Changing a minibinder against an allophanate hydrolase-related protein

The target is a bacterial allophanate hydrolase-related protein, or possibly one domain of it.

Target sequence: TPPSPRTTLSPGTPPGFLDLAVVGAHLSGQPRNAELVRLGAVLLRPDRTLPHYRLYALPEPGRDPGPGRDSAAVTGPDRAPGLGAGRPGLLRVADGGARVEAEVWRLPAAAVGAFLLGVPSPLAIGTVELAGGPTLGFLCESVAVDGAVDITEHGGWRAYLARDRPDPLAARVP

Starting binder sequence: QINFDFTPEEAEATLSVIQEVLDEFIEKYKKEGKEAIEDEARIVFEGNKARLEYLIEQGSEKAKRIKEGFEKLLQ

Co-folded model of the target and the binder:
Amino acid sequence: TPPSPRTTLSPGTPPGFLDLAVVGAHLSGQPRNAELVRLGAVLLRPDRTLPHYRLYALPEPGRDPGPGRDSAAVTGPDRAPGLGAGRPGLLRVADGGARVEAEVWRLPAAAVGAFLLGVPSPLAIGTVELAGGPTLGFLCESVAVDGAVDITEHGGWRAYLARDRPDPLAARVP
Amino acid sequence: QINFDFTPEEAEATLSVIQEVLDEFIEKYKKEGKEAIEDEARIVFEGNKARLEYLIEQGSEKAKRIKEGFEKLLQ
């Protein structure tokens, strides 16, 4: 009798689709979410990781000032608020992890290639352990977090971006 | 009009996915009441709303019924 092991990343994913765990720029309300929506992806549910992860704000591609550390161009007033906060990087850790807010999106299989072409380095595809079950997602390598800001205490990327954000209406009214 | 990039077959298949998600919320609503589903259903509806609205503009009666189903559920 031939073995028929089911190697699935999410047991509930029907043929013709791929389920993706997203934790950063592709979340609802974030700048890259439209890439999922345009390709026909469906938001299945909000979710969160099991407590095995840390979340980082990685430097923007091409914005790392290098060993000099004194570049005002990266940290100066020209940096867009919130948009210059880096890119999210999710790292699996052996201990000291936390739960990180996520969403699960179901993408037509035919659109996977187009979607992956837009994903920036240094992210890699791997299994993310969610409360709702193991799901493919994007992880960063441990070398990518060197010098990055650990933002795990905020619980998720959107909460991090909302941290200490000034309320323009509360600041003053003319 | 948003410039969506999917085929009619993909549009139908993804509408069927959204329909299944709505049906699960309806079943949970019947068994456990509105409070058990409201926060999650609102998130899921909002995340899929642009797709539903685009397809309604293209004449999809199925997308219209799905959108109305979420609206009724969340009233």

All structures here are computed, and each effect reflects how a modelled interface scores, not a measurement.

What does N48H, in the binder's second helix, do to the complex?

Result: The mutant scores far below the starting design. Binder Asn48 packs against target Val42 and Leu43 and forms a hydrogen bond to the Leu43 backbone. With histidine, the binder cannot be placed reliably. The ring is probably too bulky, or wrongly shaped, to meet the target strand as the small amide does. The starting design remains the current lead.

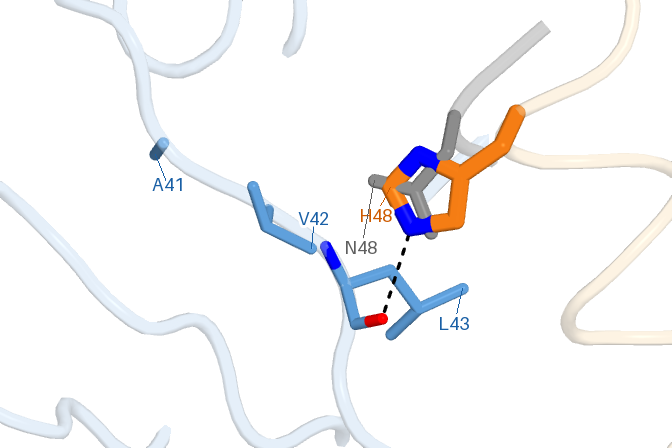
N48H beside target Ala41, Val42 and Leu43, with the old side chain in gray, the new one in orange and the target's residues in blue. Dashes in these pictures mark polar contacts in a single prediction; the discussion ignores those that don't recur across predictions.

How does T14V, in the binder's first helix, compare?

Result: Predicted affinity falls. Binder Thr14 rests against target Phe17, Val42 and Pro108, whereas valine rests against Gly40. A backbone hydrogen bond between binder Asp5 and target Arg38 also disappears. The two side chains are similar in size, so replacing the hydroxyl with a methyl may shift how the helix sits. Threonine stays.

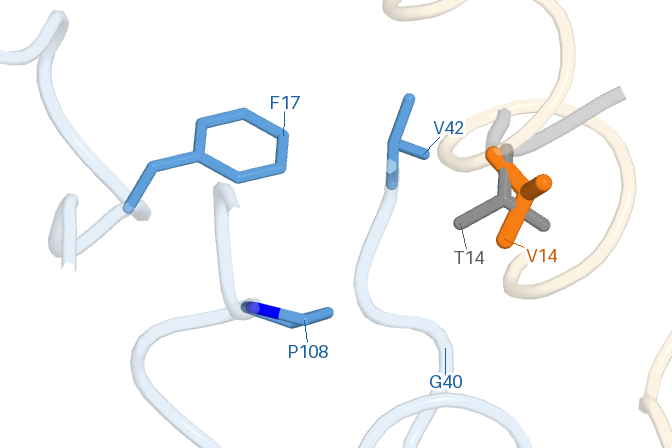
T14V with target Phe17, Gly40, Val42 and Pro108.

What happens with N48P in the binder?

Result: This change is predicted to destabilize the complex greatly, and no dependable binding arrangement emerges. Proline lacks the amide with which Asn48 bonds to the backbone of target Leu43, and it tends to kink helices. Either could contribute, and asparagine is kept.

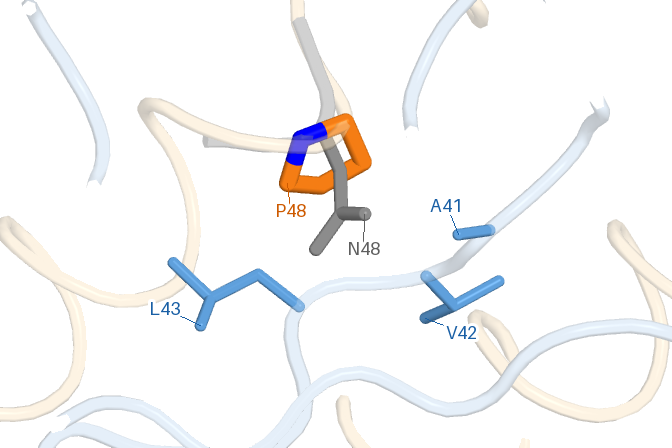
N48P, laid onto the earlier design's pose, with target Ala41, Val42 and Leu43.

What is the effect of G47L, in the binder's second helix?

Result: The predicted effect is strongly negative. Binder Gly47 only grazes target Ser28, Leu43 and Trp105, and with leucine the binder's position becomes uncertain. Glycine's lack of a side chain probably lets the helix lie close to the target, where leucine would get in the way. The change is dropped.

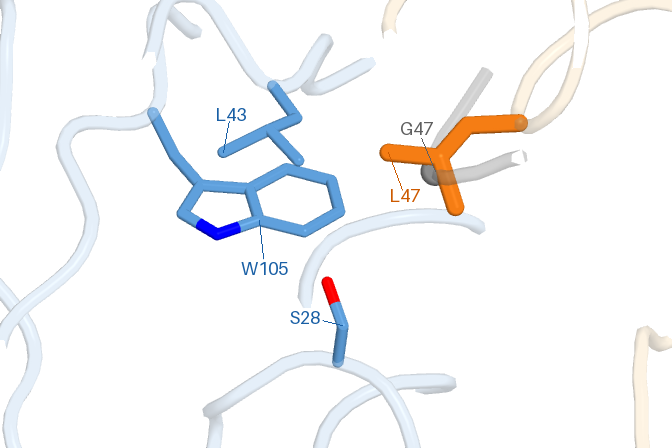
G47L near target Ser28, Leu43 and Trp105.

How does the binder fare with E40M, earlier in the same helix?

Result: The mutant is inferior by the score. Glutamate and methionine both pack against target Pro46, so the contacts do not explain the decline. Glutamate's charge may suit a surface bordered by target Arg45, though no salt bridge is seen. Glu40 stays.

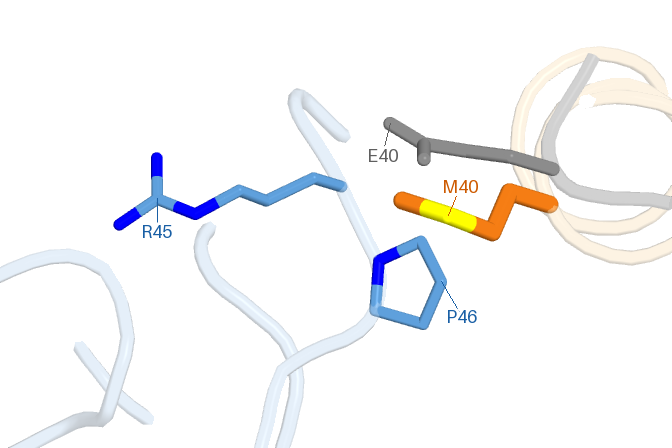
E40M beside target Arg45 and Pro46.

What follows from D5R, in the loop before the binder's first helix?

Result: Predicted affinity is essentially unchanged. Binder Asp5 has a backbone-to-backbone hydrogen bond with target Arg38, while the new arginine only brushes that residue. Losing the bond and reversing the charge carry no evident cost, which suggests this contact bears little of the load. The change is not adopted.

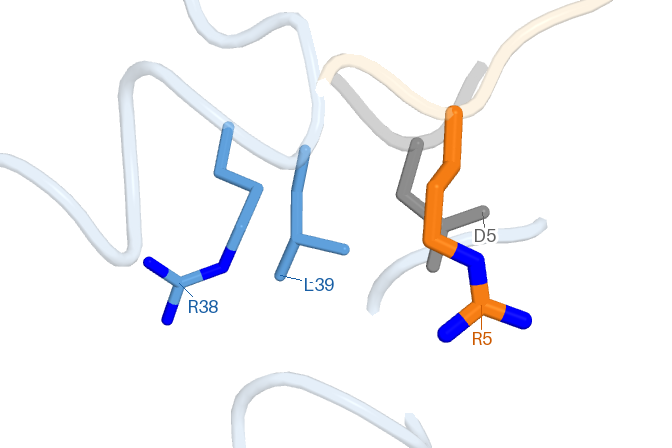
D5R beside target Arg38 and Leu39.

What does V17Q do in the binder's first helix?

Result: The mutant scores above the starting design. Binder Val17 packs against target Phe17, Val42 and Arg106. Glutamine gives up Val42, keeps the other two and adds a hydrogen bond to Arg106. A longer side chain plausibly fits better across this patch of aromatic ring and arginine, although this comparison cannot separate size from hydrogen bonding. The V17Q mutant becomes the current lead.

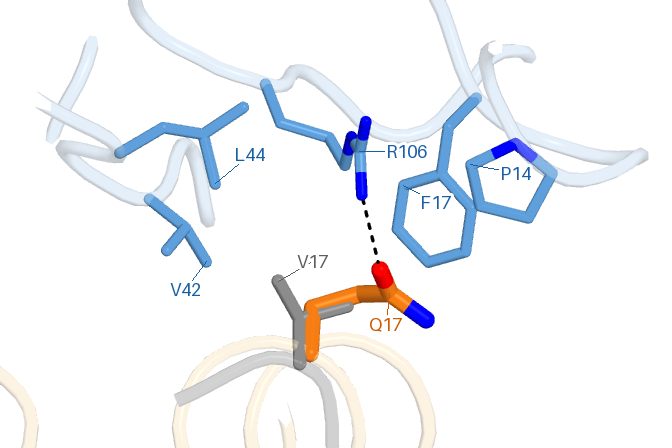
V17Q with target Pro14, Phe17, Val42, Leu44 and Arg106.

How does V44Y, in the binder's second helix, compare with the current lead?

Result: Predicted affinity falls sharply. Binder Val44 makes only glancing contact with the target strand from Leu43 to Pro46, and the tyrosine mutant has no trustworthy placement. Light contact need not mean spare room, and the large ring probably holds the helix away from the strand. Valine is retained.

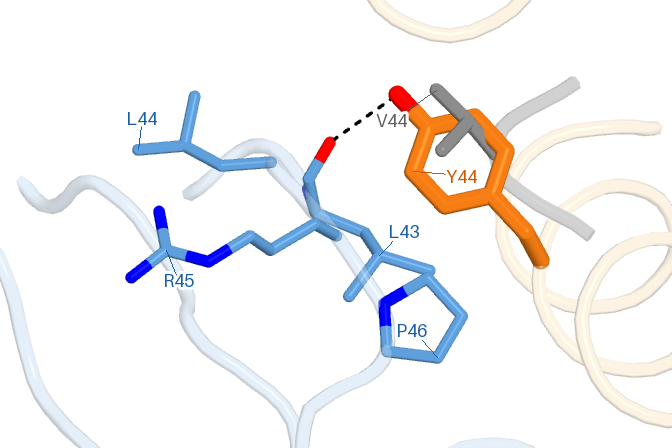
V44Y beside target Leu43, Leu44, Arg45 and Pro46.

What happens when the binder takes Q17F?

Result: The mutant scores level with the current lead. Phenylalanine loses glutamine's hydrogen bond to target Arg106 but still packs against target Phe17 and Arg106, and it also reaches Pro14. Elsewhere, binder Asp5 gains a salt bridge to target Arg38. The new contacts may offset the lost bond, or that bond may matter little. Gln17 stays.

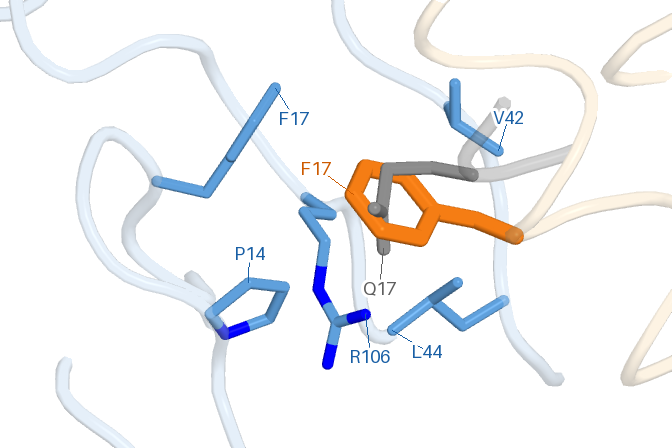
Q17F with target Pro14, Phe17, Val42, Leu44 and Arg106.

What is the effect of R51N, further along the binder's second helix?

Result: This change is predicted to stabilize the complex. Binder Arg51 lies against target Gly40 and forms a hydrogen bond to the Ala41 backbone. Asparagine gives up the Gly40 packing and bonds to the backbones of both Val37 and Ala41. Binder Asp5 also gains the salt bridge to target Arg38, while binder Phe4 loses contact with target Val37.

A short amide may suit this exposed backbone better than a long, flexible, charged side chain. The salt bridge is a less convincing explanation, since it also appears with Q17F for no net gain. The current lead now carries V17Q and R51N.

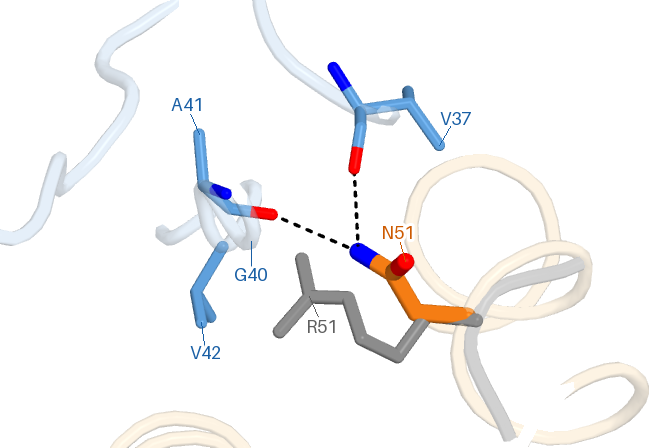
R51N beside target Val37, Gly40, Ala41 and Val42.

How does E10A, in the binder's first helix, turn out?

Result: The predicted effect is neutral. In the current lead, binder Glu10 scarcely reaches target Ala110, and alanine makes no lasting contact. Binder Phe4 regains target Val37, while binder Phe6 loses its packing on target Arg38 and binder Asn51 loses its bond to target Val37. Position 10 seems peripheral, and these small rearrangements have no net cost. Glutamate is left in place.

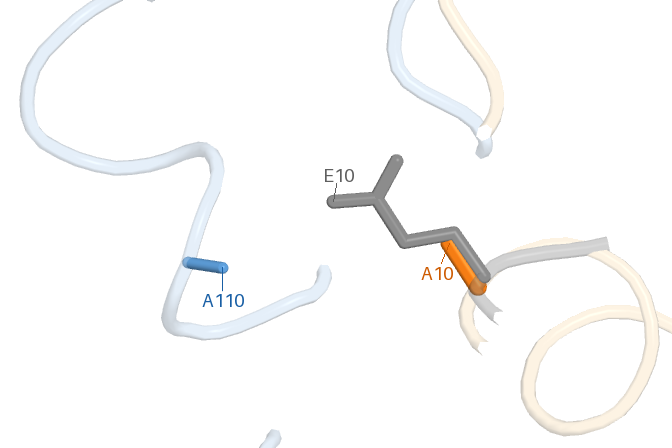
E10A near target Ala110.

What does G47N do in the binder?

Result: The mutant is far inferior by the score. Where Gly47 sits lightly against target Ser28, Leu43 and Trp105, asparagine leaves the binder without a reliable placement. Polar asparagine and nonpolar leucine have the same effect, which points to lack of space as the likely cause. Glycine stays.

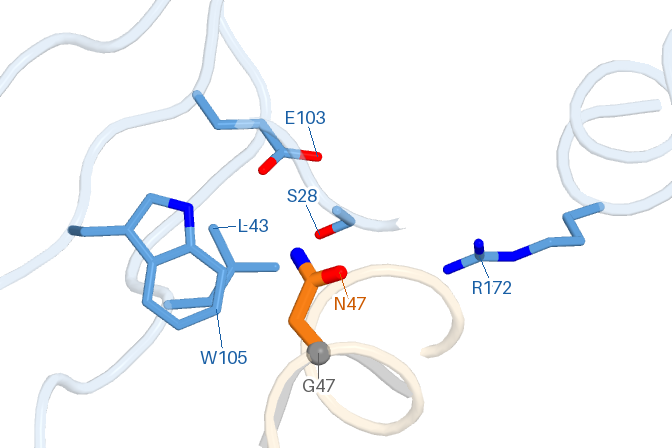
G47N, laid onto the earlier design's pose, with target Ser28, Leu43, Glu103, Trp105 and Arg172.

How does the binder respond to Q17I?

Result: Predicted affinity holds steady. Isoleucine packs against target Phe17, Val42 and Arg106 without glutamine's hydrogen bond. Elsewhere, binder Phe6 and Thr14 lose their packing on target Arg38 and Gly40, respectively, and binder Asn51 loses its bond to target Val37. Since isoleucine and phenylalanine each match glutamine, being larger than valine may matter more here than bonding to Arg106. Gln17 is kept.

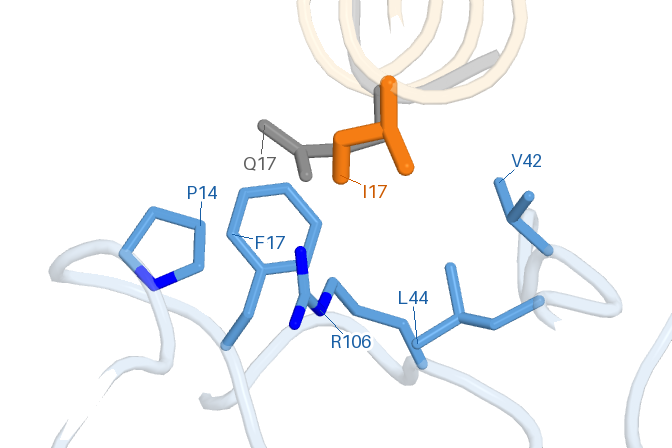
Q17I with target Pro14, Phe17, Val42, Leu44 and Arg106.

What comes of I43L, in the binder's second helix?

Result: By the score, the mutant and the current lead are about equal. Both side chains pack against target Pro46, whose nonpolar ring apparently accepts either branching pattern. Ile43 stays.

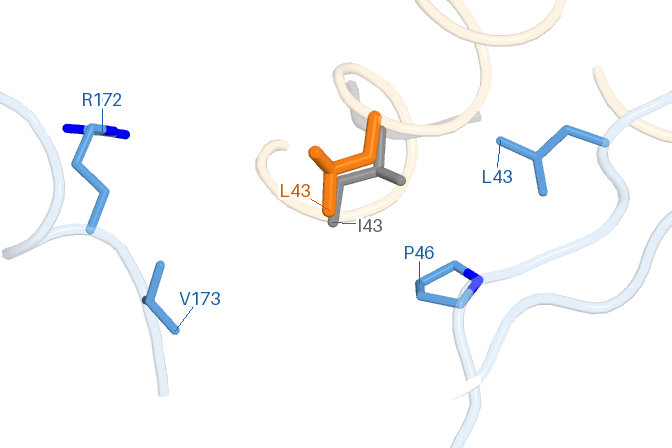
I43L with target Leu43, Pro46, Arg172 and Val173.

What does E46Q do in the same binder helix?

Result: There is no appreciable predicted effect. Neither glutamate nor glutamine keeps a steady contact with the target, so removing the charge probably leaves the interface undisturbed. The change is not carried forward.

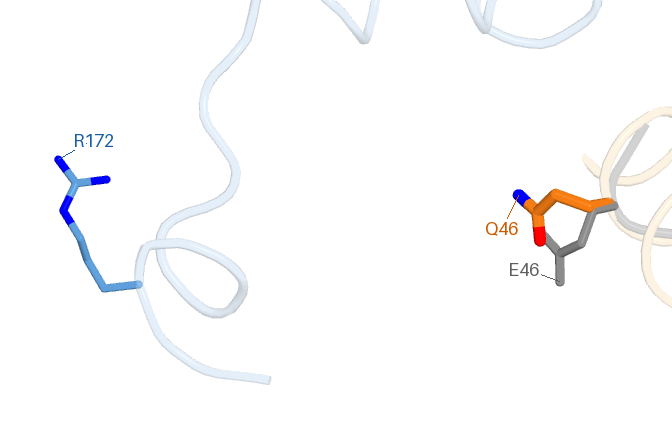
E46Q near target Arg172.

The best design overall carries V17Q and R51N. It scores far above the starting design, and its interface is predicted with confidence.

Final binder sequence: QINFDFTPEEAEATLSQIQEVLDEFIEKYKKEGKEAIEDEARIVFEGNKANLEYLIEQGSEKAKRIKEGFEKLLQ

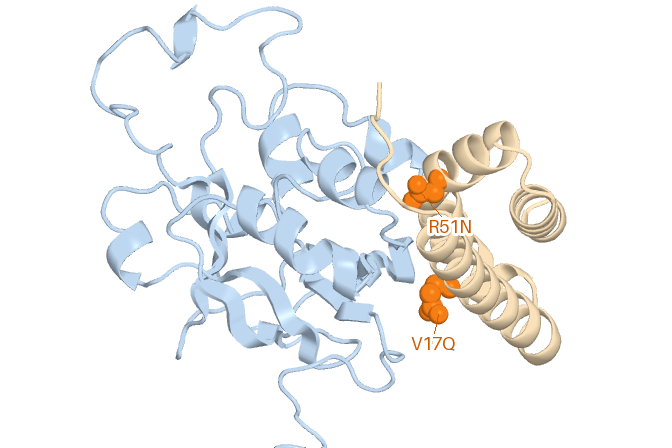
The whole final complex, with the target in pale blue, the binder in pale orange and the side chains that differ from the start as orange spheres.

The predictions favor a binder that lies close along the target from Val37 to Pro46 and meets its backbone with short polar side chains. Binder Asn48 bonds to target Leu43, Asn51 to Val37 and Ala41, and Thr14 to Gly40. Binder position 17 appears to want something larger than valine against target Phe17 and Arg106, with glutamine, phenylalanine and isoleucine all serving. Binder Ile18 packs on target Val42, while target Pro46 is covered by Glu40 and by isoleucine or leucine at 43. The binder's opening loop adds contacts around target Arg38, and binder positions 5, 10 and 46 tolerate the changes tried.

Above all, the predictions argue against crowding or distorting the second helix, so they favor keeping Gly47, avoiding a large ring at 44, and avoiding histidine or proline at 48. They also disfavor trading Thr14 for valine or Glu40 for methionine.